The target is a DUF1108 family protein from Staphylococcus aureus.

Target sequence: MLIETIATGSSGFNVDGFDFQLRVKKRAYSVEIVVLDHEGNSIDGLLVSDENDLYTALDILKQSIYEWIENNTDEQDRLINLVMKW

Starting nanobody, numbered sequentially along the chain like the target: QVQLQESGGGLVQAGGSLRLSCAASGRTFRRYQAGWFRQAPGKEREFVAAINLYGDKTYDADSVKGRFAISRDNAKNTVYLQMNSLKPEDTAVYYCAASRLVSGPLGEDDVDYWGQGTQVTVSS

This is the structural model for those sequences.
């Protein structure tokens, strides 16, 4: 089990012009990874007990982020952010 | 907001077989590890088996290794527990479980959603 080597903490990041925070917290036998919106509300979270599962964990959270954007932002803001990437 | 419903429990003679099903509804079940726990009267609920979200790794409690097999059909949002060579000691209420733990054996504290349970009774 490699969970003791995963750093705890939080870090901000941006997806498609929207701000999120990734929070990592150690538990007894796993690490909890939570994605928060810009107001600090939990979007989704999961537990990882093996470093080999990190890809899977990040893919699940990435999908949750895109679903959150679709459900929680208005279409005009999404179109503006898309254009600003050009 | 996953909702889990077990079925397939019942009375069976020792040495027999039974297959439990767990139907999931609500959010996409595919992203969760699925598992089975059981609780005999007067005992703590114990881990039986788990299967990762892809269905390619399984984890079994020592007491059921070689006799029980967990599987999943993500197209049907359903998890199965095939129970063979049943013993009276397998008598319990069996609970379906879903967990945000990506893979590995499950503790009770890892479970995010529980089913209501189905009774399995093995007579000698």

Every structure here, and every gain, loss or tie, is computed rather than measured.

## Candidate 1: L53I/V102M

Is L53I/V102M favourable or unfavourable for binding? Favourable, the prediction says, and it becomes the best design so far.

In the binder's CDR3, M102 keeps valine's backbone hydrogen bond to target L47 and its contacts with D53 and T56, while also reaching L46 and A57. In CDR2, I53 only grazes target T56, which leucine rested against, but its neighbour Y54 gains hydrogen bonds to target D53 and T56. Either mutation could be responsible.

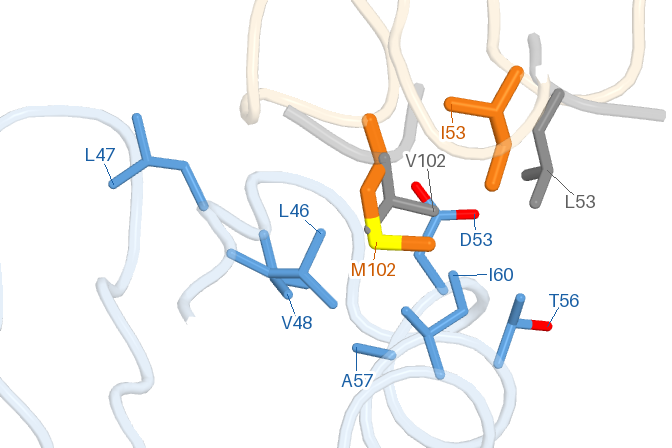
V102M and L53I near target L46, L47, D53 and T56, with old side chains in gray, new ones in orange and target residues in blue. The close-ups each come from a single predicted structure, whose polar contacts are dashed; the text counts only contacts that most of the models share.

## Candidate 2: S103G

What is the verdict on S103G? Strongly detrimental to predicted binding.

Glycine keeps this CDR3 position's backbone hydrogen bond to target S49 but has no hydroxyl to offer target D53. Binder R31 also loses its bond to the backbone of target G45. The missing polar contact, or a floppier loop, may explain the drop.

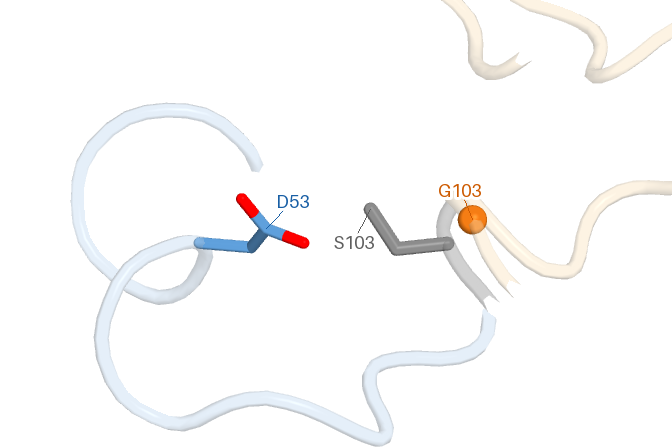
S103G beside target D53.

## Candidate 3: R100I

Would you keep the R100I variant or drop it? Drop it; modelled binding suffers badly.

R100, in CDR3, forms a salt bridge with target E32 and a backbone hydrogen bond with L47, though it lies near the like-charged R27. With isoleucine, the binder cannot be placed reliably. Arginine's reach and charge seem to outweigh any repulsion.

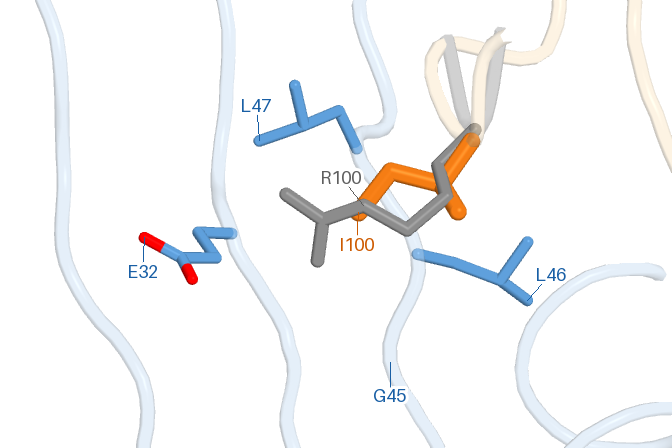
R100I with target E32, G45, L46 and L47.

## Candidate 4: Y54F/M102V/G107R/D109P

Does Y54F/M102V/G107R/D109P help or hurt? It helps predicted binding, and this is now the best design so far.

CDR3 positions 107 and 109 had no lasting hold on the target. Now R107 and P109 both lie against target Y29, and P109's backbone hydrogen-bonds to R27. Binder D110 gains a salt bridge with that same arginine, and L101 gains contact with target V48 and S49.

F54 gives up tyrosine's hydrogen bonds but stays against target T56, while the restored V102 still touches L46, D53 and A57. The wider grip plausibly outweighs the lost bonds, though no single mutation can take the credit.

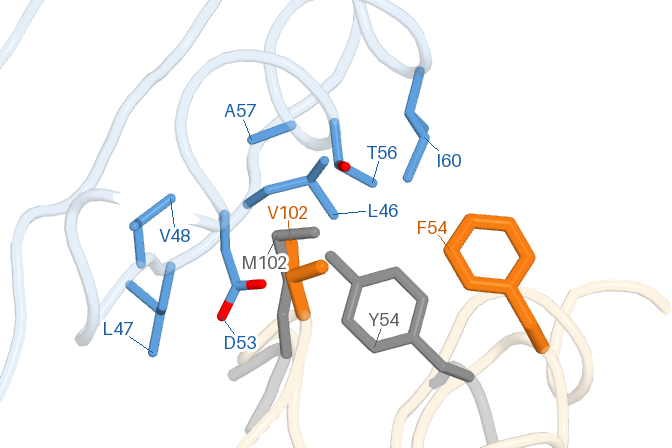
M102V and Y54F near target L46, L47, D53, T56 and A57.

## Candidate 5: R100L/L101S/V102L/D110E

How does R100L/L101S/V102L/D110E fare? Far worse in the prediction, with no dependable placement on the target.

The mutations remove R100's charge, shrink the leucine covering target L47, V48 and S49, and lengthen the side chains at 102 and 110. Losing the arginine could be enough, given R100I, but the effects cannot be separated.

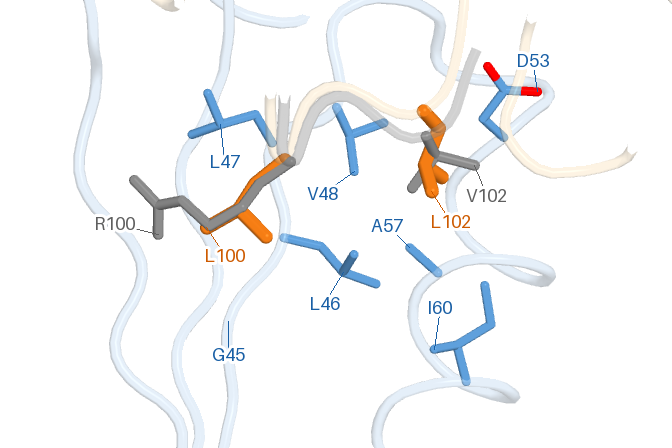
V102L and R100L near target G45, L46, L47 and D53.

## Candidate 6: R31K/R100Y/L101I/D110N

Is R31K/R100Y/L101I/D110N worth keeping? No; expected binding falls sharply.

The binder shifts on the target. Y100 only brushes target L47, and N110 bonds to the backbone of Y29, so the salt bridges to E32 and R27 are both gone. I101 keeps leucine's contacts, while K31 in CDR1 loses an already faint touch. New hydrogen bonds from binder Y59 and S103 apparently cannot compensate.

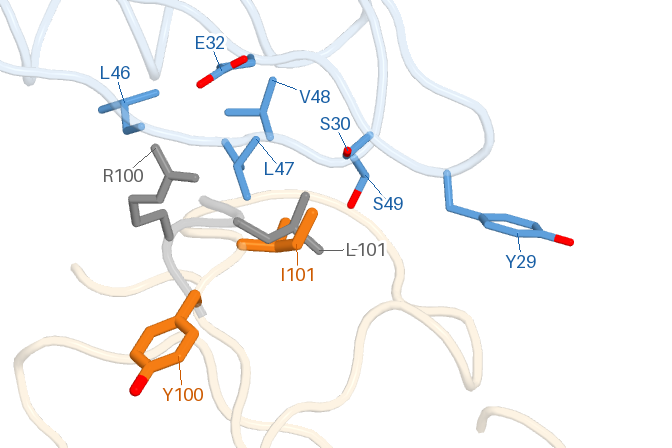
L101I and R100Y near target Y29, E32, L47 and V48.

## Candidate 7: R100F

Is R100F favourable or unfavourable? Highly unfavourable, by prediction, and no convincing complex emerges.

Phenylalanine could in principle cover target L46 as arginine's stem does, but it cannot pair with E32. Hydrophobic bulk appears to be a poor substitute for a long, flexible, charged side chain.

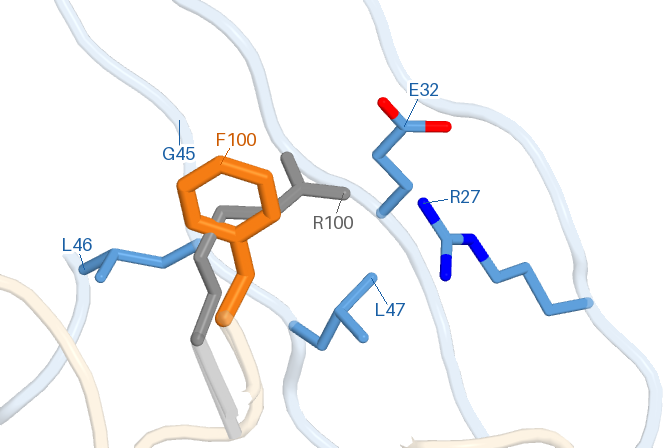
R100F with target R27, E32, L46 and L47.

## Candidate 8: F54L/L101F/V102I/D110L

And the verdict on F54L/L101F/V102I/D110L? Very detrimental in the model.

L54 and F101 keep their predecessors' contacts, and I102 trades target L46 for V48, T56 and I60. However, L110 cannot make aspartate's salt bridge to target R27 or hydrogen bond to S30, and binder P109 lets go of R27 and Y29. Losing that polar anchor is a plausible cause, although the larger residues at 101 and 102 may contribute.

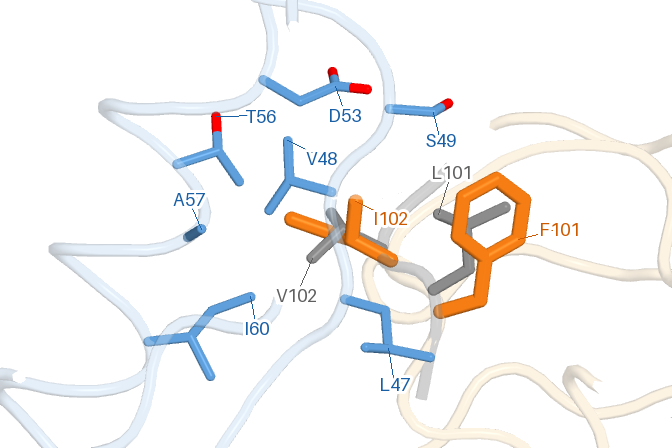
V102I and L101F near target L47, V48, T56 and I60.

## Candidate 9: S103L

Keep S103L or drop it? Drop it; predicted binding is much weaker.

In the best design so far, serine only skims target S49 and D53, yet with leucine the model finds no trustworthy way to dock. A larger, greasy side chain probably sits badly beside the charged aspartate.

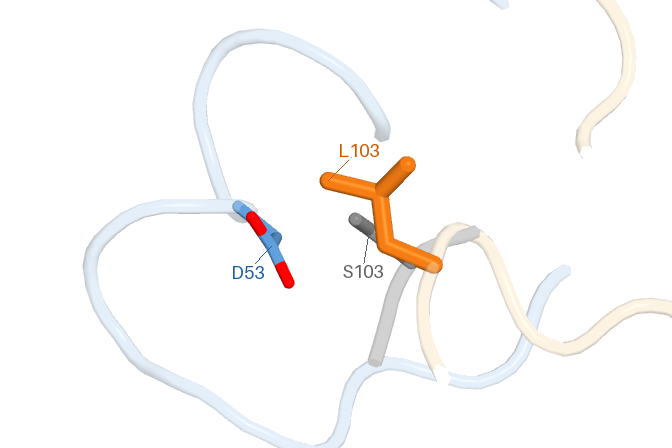
S103L beside target D53.

## Candidate 10: R100K/V102Y/P109K/D110G

Does R100K/V102Y/P109K/D110G favour binding? No; the computed result is far worse, and the binder's position is uncertain.

Lysine preserves the charge at 100, but tyrosine puts a large ring where valine fitted against target L46 and A57. The other mutations remove the proline next to target Y29 and the acid paired with R27. With so much changed, we cannot tell whether lysine alone would serve.

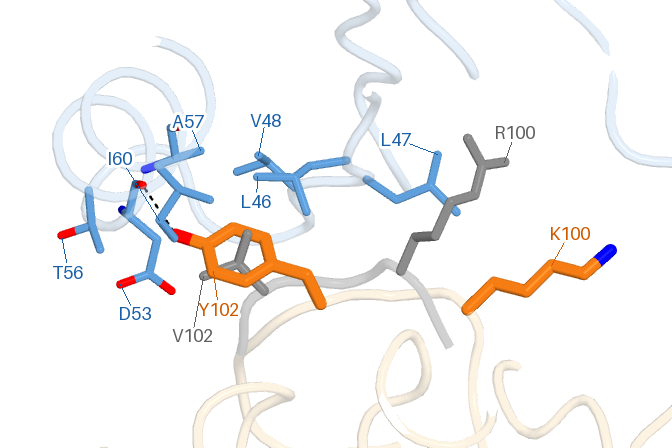
V102Y and R100K near target L46, L47, D53 and A57.

## Candidate 11: R31S/L101F/R107E/P109N

What should we make of R31S/L101F/R107E/P109N? It is predicted to be heavily detrimental, with no reliable binding arrangement.

Both residues that lay against target Y29 are replaced, and position 107 reverses its charge. The leucine over target L47 and V48 also grows, while the weakly engaged R31 shrinks. Disturbing the Y29 patch may matter, but it is not tested alone.

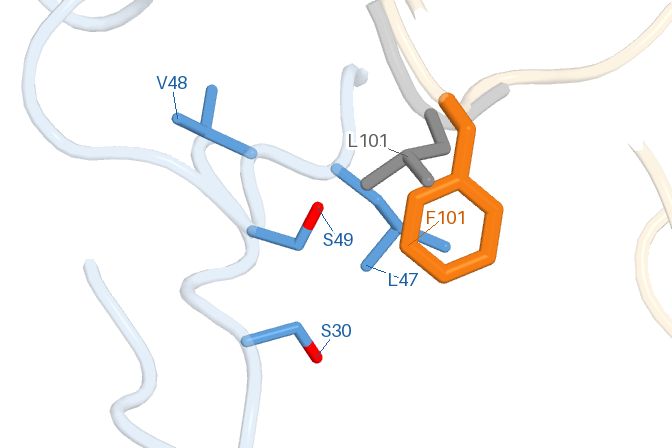
L101F with target S30, L47, V48 and S49.

## Candidate 12: S103R

Would you hold on to S103R? No; modelled binding drops steeply.

Where serine made only light contact, arginine presses against target D53 and forms a salt bridge with it. That looks attractive, so the contacts do not explain the loss. Together with S103L, it suggests that this position has little tolerance for bulk.

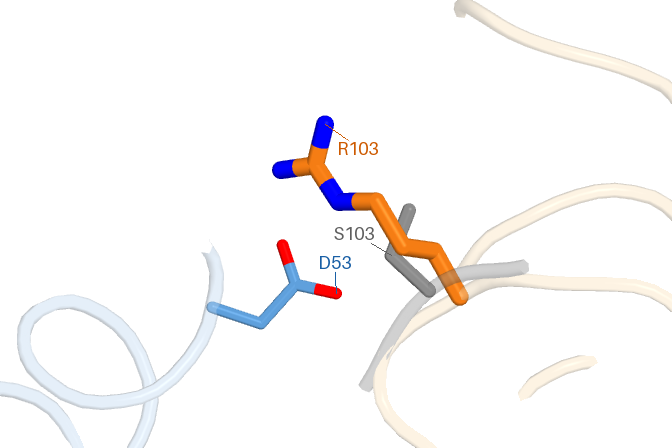
S103R beside target D53.

## Candidate 13: I53V/L101F/R107Y/D110E

Is I53V/L101F/R107Y/D110E good or bad for binding? Very bad, says the prediction, which cannot settle on a placement.

The mutations shorten the residue touching target I60, add rings beside L47 and Y29, and lengthen the acid paired with R27. Every candidate containing L101F has done poorly, as has each with D110E, but always alongside other mutations, so both are only suspects.

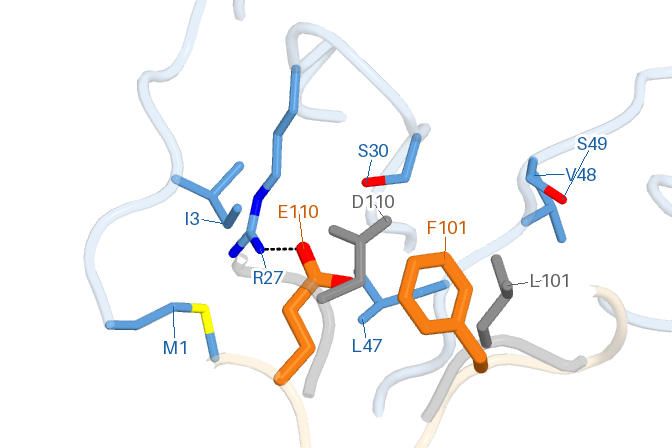
L101F and D110E near target R27, S30, L47 and V48.

## Candidate 14: S103N

What is the verdict on S103N? Neutral in the prediction, so serine stays.

Asparagine sits against target D53 and hydrogen-bonds to it, a closer contact than serine's that brings no clear benefit. Set beside glycine, leucine and arginine, it suggests that this position suits a compact polar side chain.

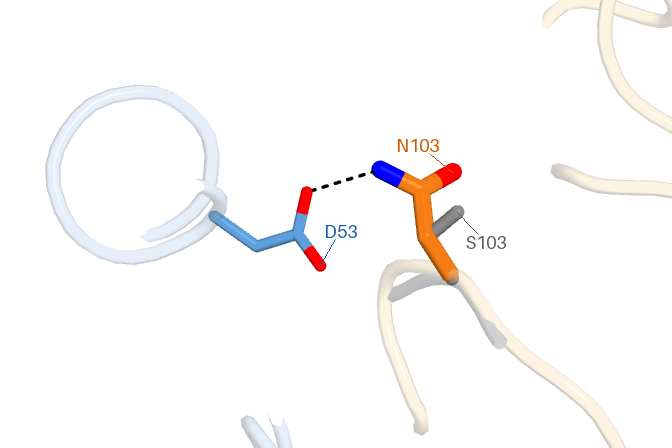
S103N beside target D53.

## Candidate 15: Q33S

Should Q33S be kept or dropped? Kept; predicted binding improves, making this the best design so far.

Neither glutamine nor serine at this CDR1 position makes lasting contact with the target, so direct contacts offer no explanation. The smaller residue might help the neighbouring loops settle, but that is a guess.

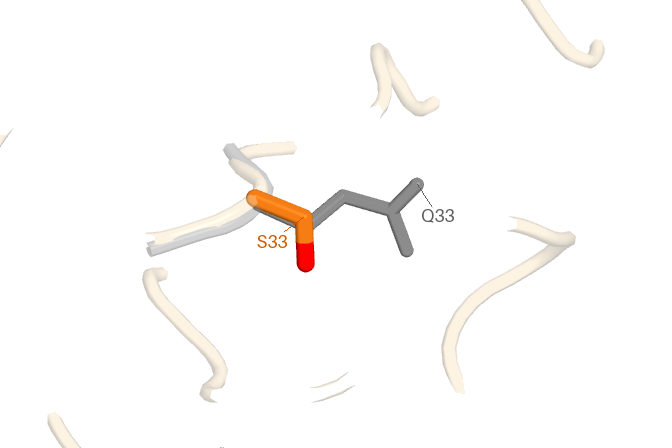
Q33S, with no target residue close enough to be drawn.

## Candidate 16: F54M

Is F54M favourable or unfavourable? Neither; it looks neutral in the model, and phenylalanine stays.

The ring rests against T56 and I60 on the target's helix, whereas methionine only grazes T56. Since losing that contact costs so little, this CDR2 position is probably a secondary part of the interface.

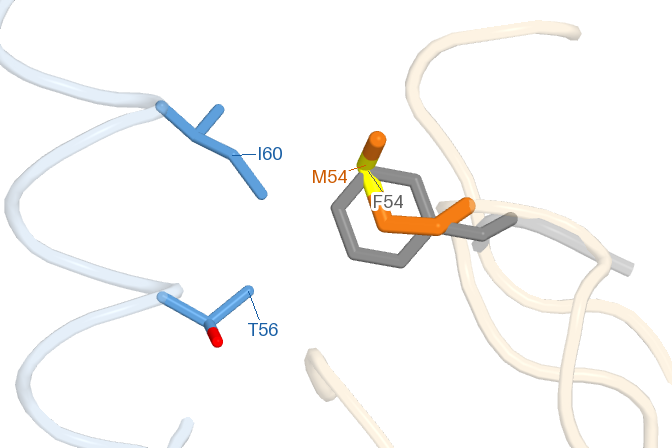
F54M with target T56 and I60.

## Candidate 17: L101V

Where does L101V land? It is detrimental to predicted binding.

Leucine spans target L47, V48 and S49, but the shorter valine reaches only L47. The binder seems to need enough hydrophobic length here to cover the end of the target's strand.

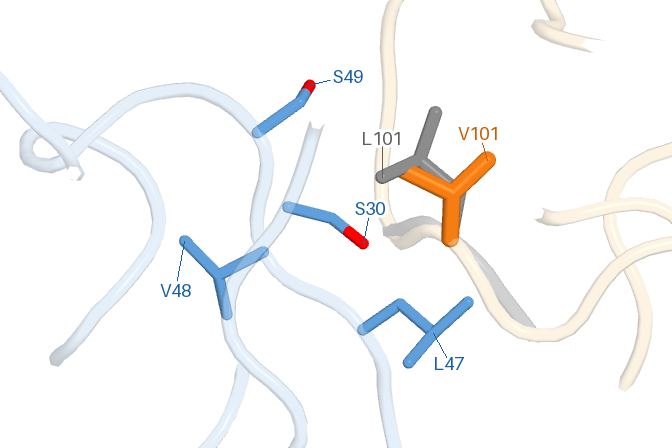
L101V with target S30, L47, V48 and S49.

## Candidate 18: A34M/E108D/P109E/D112N

Would you keep A34M/E108D/P109E/D112N? Drop it; expected binding suffers.

Binder positions 34, 108 and 112 have no persistent target contact before or after. E109 retains the backbone hydrogen bond to target R27 but loses proline's contact with Y29, and neighbouring D110 loses its bonds to R27 and S30. Binder R31 gains a salt bridge with target D44, apparently too little to compensate. P109E is the likeliest cause, though it is not isolated.

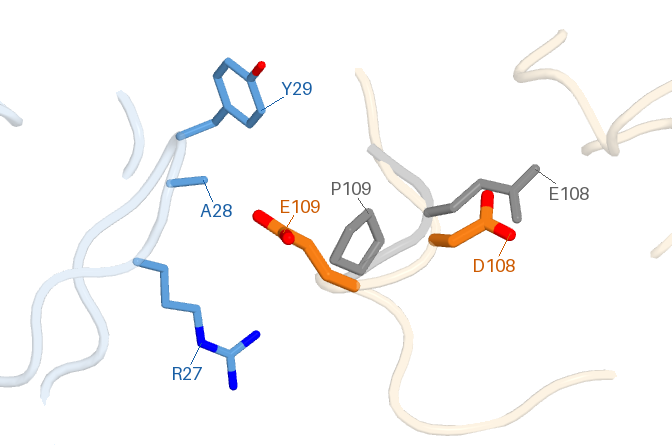
P109E and E108D near target R27, A28 and Y29.

## What the predictions favour

The best design overall is candidate 15, carrying Q33S/L53I/Y54F/G107R/D109P. It is predicted to bind far better than the starting nanobody, with a confidently modelled interface.

Final sequence: QVQLQESGGGLVQAGGSLRLSCAASGRTFRRYSAGWFRQAPGKEREFVAAINIFGDKTYDADSVKGRFAISRDNAKNTVYLQMNSLKPEDTAVYYCAASRLVSGPLREPDVDYWGQGTQVTVSS

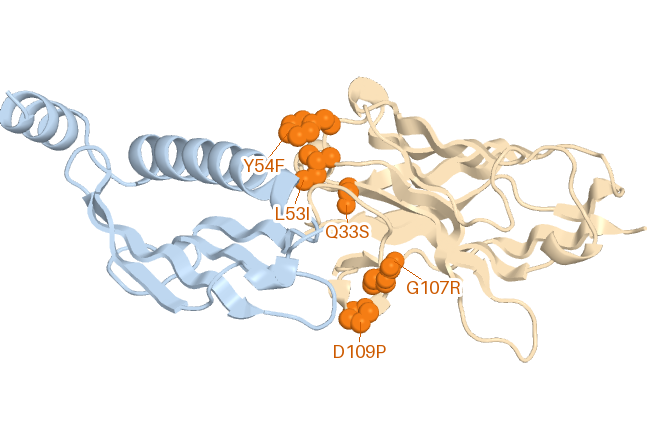
The whole final complex, with the target in pale blue, the binder in pale orange and side chains that differ from the start as orange spheres.

The predictions favour a CDR3 laid along the target's strand, with the backbones of binder R100 and V102 hydrogen-bonded to target L47. Position 100 is best left as arginine, whose acidic partner is target D44 in the final model and E32 in earlier ones. Position 101 wants leucine's reach across target L47, V48 and S49. Position 102 suits a hydrophobic residue between strand and helix, with valine and methionine both appearing in improved designs. Position 103 wants something compact and polar, either serine or asparagine.

A second foothold lies on the target's loop, where binder R107 and P109 rest against Y29 and D110 engages R27 and S30. These contacts are favoured as a group, since none was tested alone. Outside CDR3, binder R31 pairs with target E67, position 54 accepts phenylalanine or methionine, and serine is preferred to glutamine at 33.

The models argue against hydrophobic replacements for R100, shortening L101, putting glycine or a bulky residue at 103, and combinations that break the pairing between binder D110 and target R27.